Stepwise changes to a nanobody against a bacterial DUF4143 domain-containing protein

The target, a bacterial DUF4143 domain-containing protein: MGIENFNNLLAHPVVGGSWEGFVIENIMSVAPARMQPYFYRSAGGAEADLILEFADGKKWAIEIKRNSAPSLSKGFYIACEDIQPDKRFVIYSGKDTFPMGDGVIATSLNAVMEEIMNY

The starting nanobody, numbered sequentially rather than by an antibody scheme: QVQLVESGGGLVQAGGSLRLSCAASGSTISNLTVGWYRQAPGKQRDFLAVIPSDGKAHYADSVKGRFTISRDNAKNTAYLQMNSLKVEDTAVYYCAAFRRGGTITDYWGQGTQVTVSS

All structures and binding effects here were predicted by computation, not measured in a laboratory.

The first step put phenylalanine in place of the binder's Val50, lysine in place of Arg100 and asparagine in place of Ile104. Relative to the starting design, these changes were predicted to strongly disfavor complex formation. Val50 had rested on target Phe98, Arg100 had paired with target Asp96, and Ile104 had met target Thr97 and Ile105. No reliable pose emerged to show which change mattered.

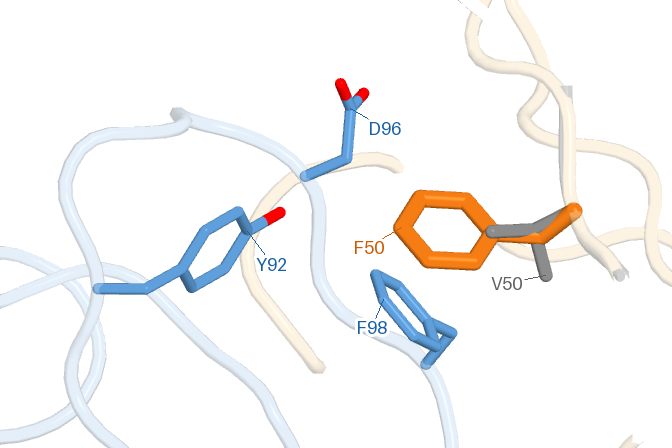
Phenylalanine in place of Val50, overlaid on the earlier pose near target Tyr92, Asp96 and Phe98, with old side chains gray, new ones orange and target residues blue. In every panel, a dashed line is a polar contact in that particular model; the text follows the consensus of the predictions, so the two can differ.

Next came phenylalanine in place of both Pro52 and Thr103, with leucine in place of the binder's Phe98. The changes seemed to hurt predicted binding badly. Pro52 had lain against target Asp96, and binder Phe98 against target Phe98 and Pro99. The variant could not be placed with confidence, leaving the cause open.

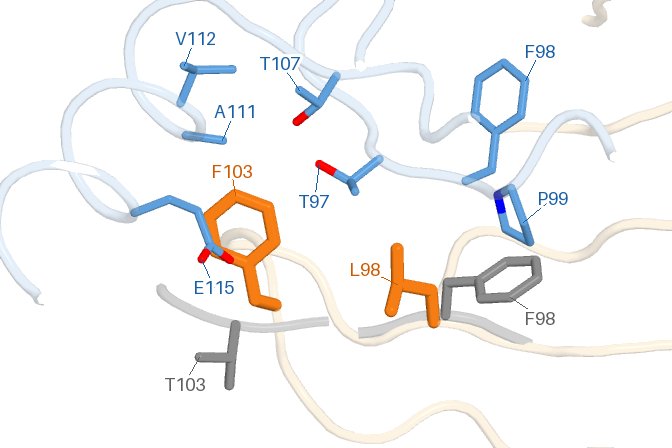
Leucine 98 and phenylalanine 103, overlaid on the earlier pose near target Phe98, Pro99 and Glu115.

With leucine in place of the binder's His58, Phe98 and Thr103, the modelled complex strengthened greatly, and this became the parent. The pose shifted. Leu58 gave up a hydrogen bond to the backbone of target Ser68 but stayed on target Phe98. Leu98 added target Thr97 and Ile105 to its contacts, and Leu103 reached target Phe89, Thr107 and Glu115, where threonine had only grazed the glutamate. Broader nonpolar packing probably outweighed the contacts lost around target Asp96.

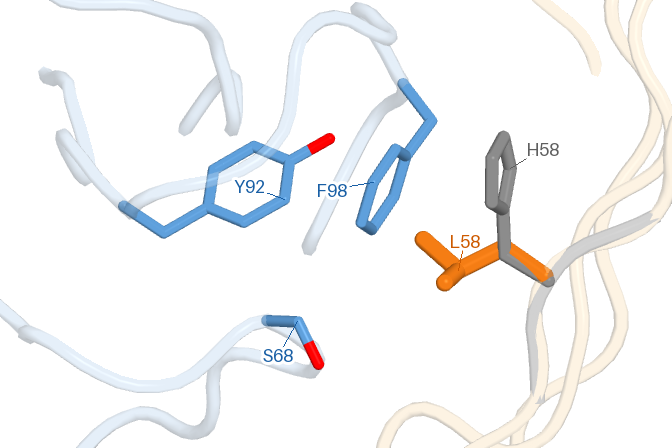
Leucine in place of His58 near target Ser68, Tyr92 and Phe98, with the old binder overlaid on the new pose.

In the presence of serine in place of Thr33 and threonine in place of Tyr59, predicted binding appeared diminished. Both positions only brushed the target, before and after. The cost may have been indirect, since binder Leu103 came away from target Phe89 and Thr107.

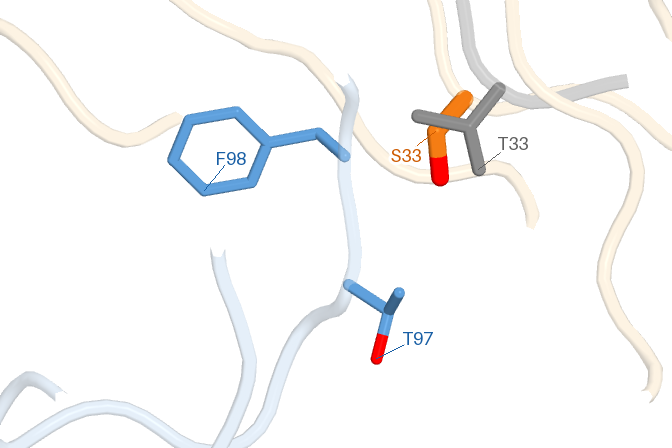
Serine in place of Thr33, near target Thr97 and Phe98.

Relative to the parent, serine in place of both Gly102 and Ile104 was predicted to favor complex formation, and both were carried forward. Neither serine made much contact. Elsewhere, binder Arg45 formed a salt bridge with target Asp102 and Pro52 returned to target Asp96, suggesting that the CDR3 changes let the binder settle differently.

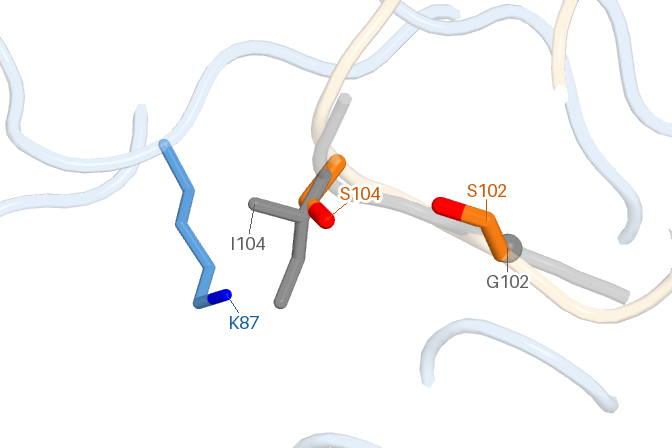
Serines in place of Gly102 and Ile104, with target Lys87.

The following step tried phenylalanine in place of Leu58, histidine in place of Leu103 and tyrosine in place of Asp106. It seemed to hurt modelled binding severely. The old residues had met target Phe98, the patch around target Phe89, and target Pro99, respectively. Three rings may have been hard to accommodate, but there was no trustworthy pose to check.

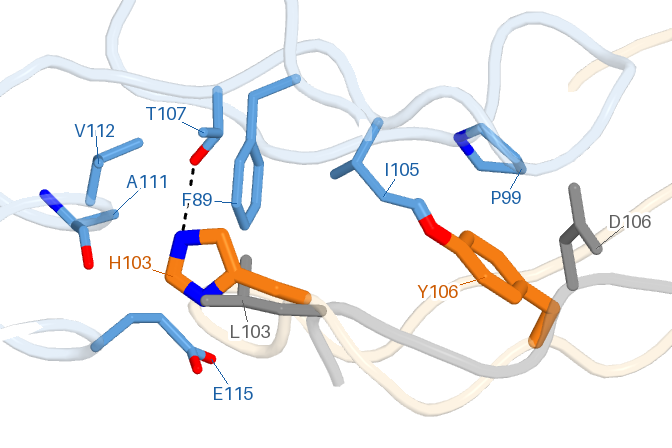
Histidine 103 and tyrosine 106, near target Phe89, Pro99 and Thr107.

With threonine in place of Pro52 and Ala57, arginine in place of Lys56 and methionine in place of Leu103, the predicted complex strengthened, giving a new parent. Thr52 stayed on target Asp96, and Thr57 made no lasting contact. Arg56 formed a salt bridge with that aspartate, which lysine had only skimmed, despite lying against the like-charged target Lys95. Flexible Met103 kept leucine's contacts and added target Ala111. Either gain could explain the result.

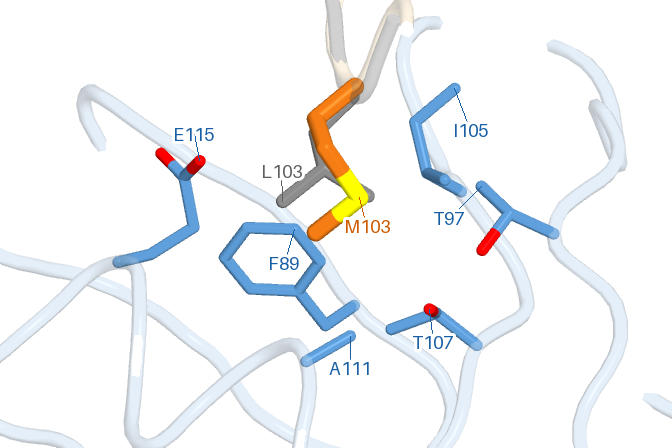
Methionine in place of Leu103, among target Phe89, Thr107, Ala111 and Glu115.

In the presence of isoleucine in place of Ala96 and tyrosine in place of Met103, computed binding appeared greatly diminished. Ile96 gained packing on target Pro99 and Gly101, but Tyr103 lost target Thr107, and binder Tyr37 and Phe47 lost their packing on target Pro99 and Met100, respectively. The extra bulk may have disturbed the framework's fit.

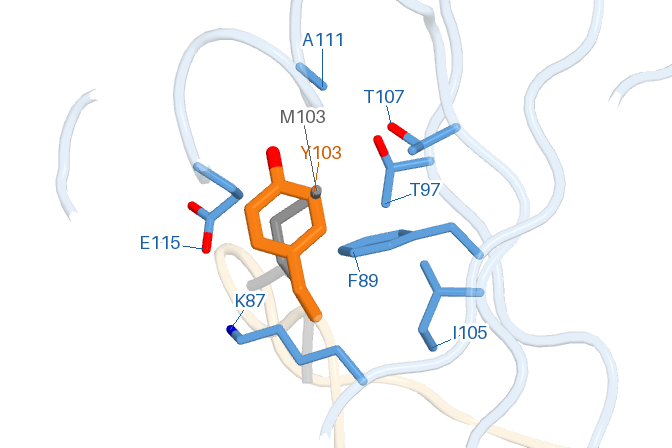
Tyrosine in place of Met103, near target Phe89, Thr107 and Ala111.

Relative to the parent, glycine in place of Thr33, glutamate in place of Val50, glutamine in place of Ala97 and threonine in place of Asp106 were predicted to strongly disfavor the complex. Thr33 and Val50 had both touched target Phe98. Burying a charge against that ring would plausibly be costly, though no dependable pose was found.

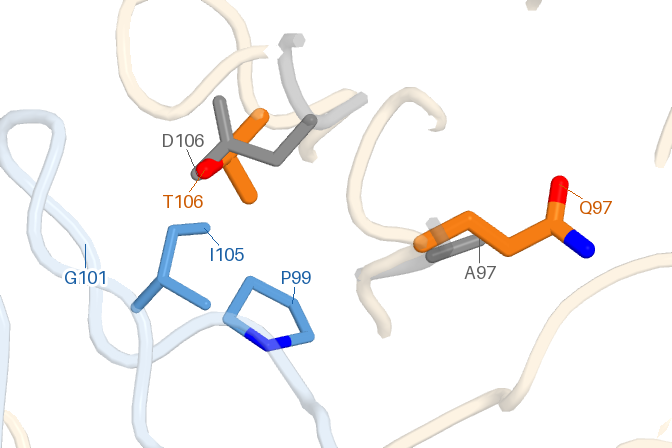
Threonine 106 and glutamine 97, overlaid on the earlier pose near target Pro99, Gly101 and Ile105.

Another step combined asparagine in place of Thr52, histidine in place of Leu58, isoleucine in place of Leu98 and glutamate in place of Asp106. The changes seemed to hurt predicted binding considerably. Asn52 and His58 hydrogen-bonded to target Asp96, and Glu106 to the backbone of target Gly103 and Val104. However, His58 left target Tyr92 and Phe98, Ile98 missed target Ile105, and the binder's Arg45 salt bridge broke. The new hydrogen bonds apparently could not compensate.

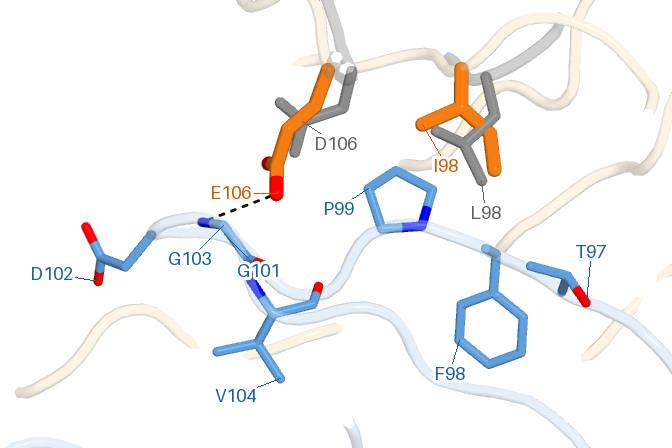
Isoleucine 98 and glutamate 106, near target Phe98, Pro99, Gly103 and Val104.

With leucine in place of Thr33, histidine in place of Leu98 and asparagine in place of Met103, the modelled complex weakened sharply. Leu33 held on to target Phe98, but His98 lost target Ile105, and short, polar Asn103 kept none of methionine's contacts. Vacating that patch was a likely cost, along with the loss of binder Arg45's salt bridge.

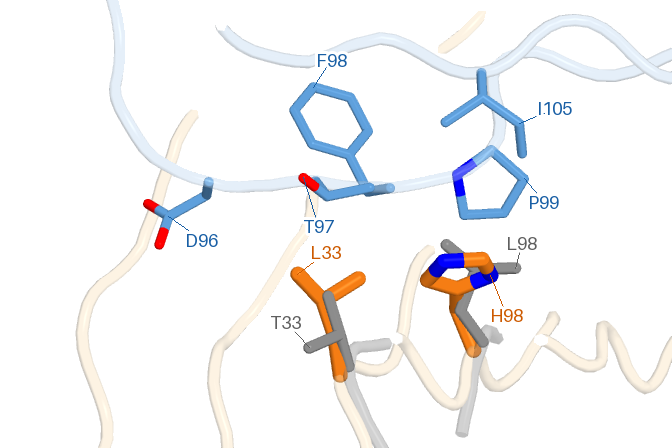
Histidine 98 and leucine 33, near target Thr97, Phe98 and Ile105.

In the presence of lysine in place of Leu58 and alanine in place of Ser102, predicted binding appeared much diminished. Ala102 hardly met the target, like the serine before it. Lys58 traded packing on target Tyr92 and Phe98 for a hydrogen bond to the backbone of target Ser68, probably a poor exchange beside those rings.

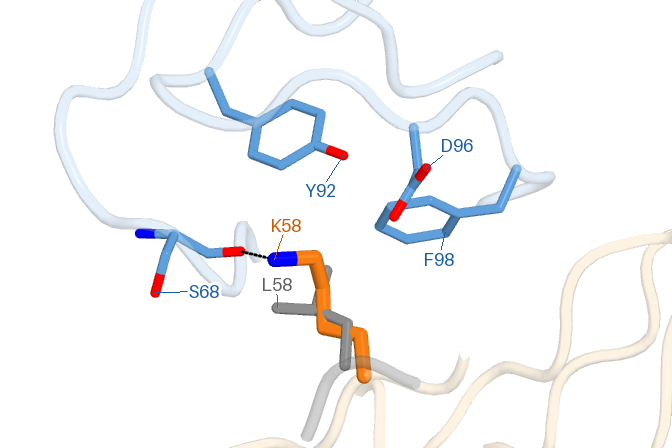
Lysine in place of Leu58, near target Ser68, Tyr92 and Phe98.

Relative to the parent, glutamate in place of Arg56 and phenylalanine in place of Leu58 were computed to strongly disfavor complex formation. Glu56 paired with target Lys95 but now faced a like charge in target Asp96. Phe58 left target Tyr92 and Phe98 for that aspartate, suggesting that being hydrophobic was not enough here. The binder's Arg45 salt bridge also disappeared.

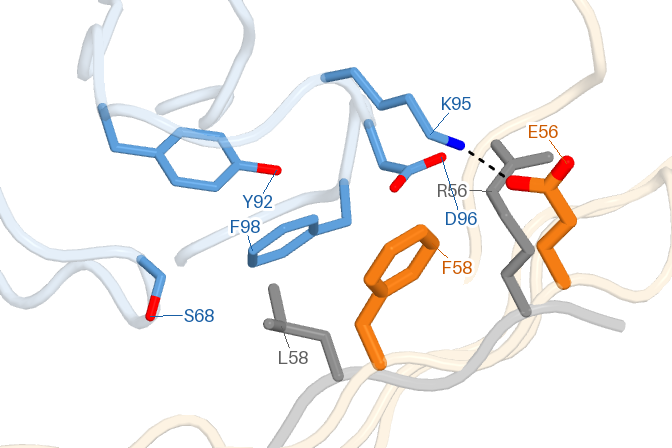
Phenylalanine 58 and glutamate 56, near target Tyr92, Lys95, Asp96 and Phe98.

Tyrosine in place of both Leu58 and Leu98 seemed to hurt modelled binding badly. Tyr58 kept both aromatic partners and added a hydrogen bond to target Asp96, but Tyr98 lost target Thr97 and Ile105. Binder Thr33, Gln44 and Arg45 also lost contacts, as though the larger rings had unseated the interface.

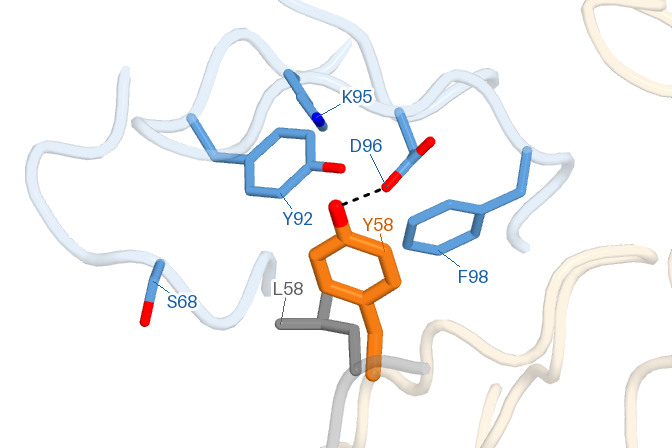
Tyrosine in place of Leu58, near target Tyr92, Asp96 and Phe98.

With glycine in place of Leu98 and Asp106, threonine in place of Ser102 and arginine in place of Ser104, the predicted complex weakened greatly. No convincing pose remained. The glycines removed side chains that had covered target Pro99 and its neighbors, and may also have loosened CDR3.

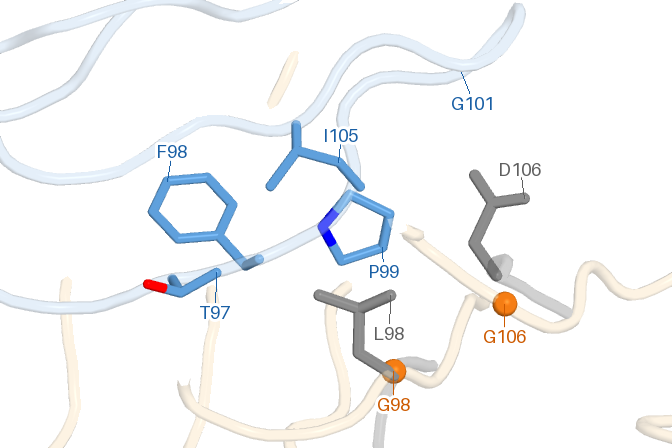
Glycines 98 and 106, overlaid on the earlier pose near target Phe98, Pro99 and Ile105.

In the presence of aspartate in place of Thr33 and isoleucine in place of Asp106, computed binding appeared much diminished. Ile106 still lay on target Pro99, but Asp33 left target Phe98, perhaps because a charge suited the ring poorly. Binder Gln44 and Arg45 lost their partners, and Leu98 slipped off target Ile105.

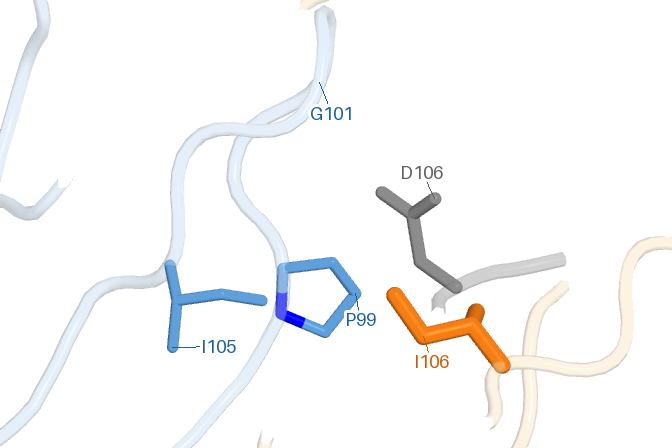
Isoleucine in place of Asp106, near target Pro99, Gly101 and Ile105.

The best design came from the seventh step. It was predicted to bind far better than the start, with a confidently modelled interface, and carried Thr52, Arg56, Thr57, Leu58, Leu98, Ser102, Met103 and Ser104.

Its sequence: QVQLVESGGGLVQAGGSLRLSCAASGSTISNLTVGWYRQAPGKQRDFLAVITSDGRTLYADSVKGRFTISRDNAKNTAYLQMNSLKVEDTAVYYCAALRRGSMSTDYWGQGTQVTVSS

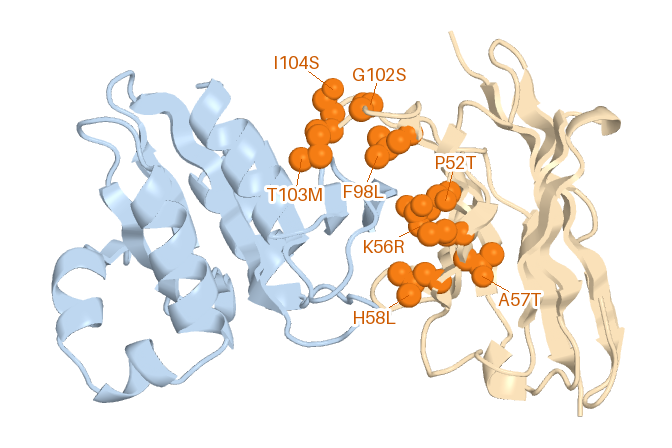
The final complex, with the target pale blue, the binder pale orange and side chains that differ from the start as orange spheres.

Although changes were always tested in groups, the predictions favored close packing over the target's strand from Phe98 to Gly101, supplied by binder Thr33, Tyr37, Phe47, Val50, Asp106 and Trp108. They favored aliphatic side chains at three binder positions: leucine at 58 against target Tyr92 and Phe98, leucine at 98 reaching target Ile105, and methionine or leucine at 103 against target Phe89 and Thr107. Around this core, the preferred design paired binder Arg56 with target Asp96 and Arg45 with target Asp102, and kept small serines at binder 102 and 104. The predictions argued against rings or polar residues in place of the three aliphatic anchors, charges beside target Phe98, and hydrogen bonds gained at the expense of packing.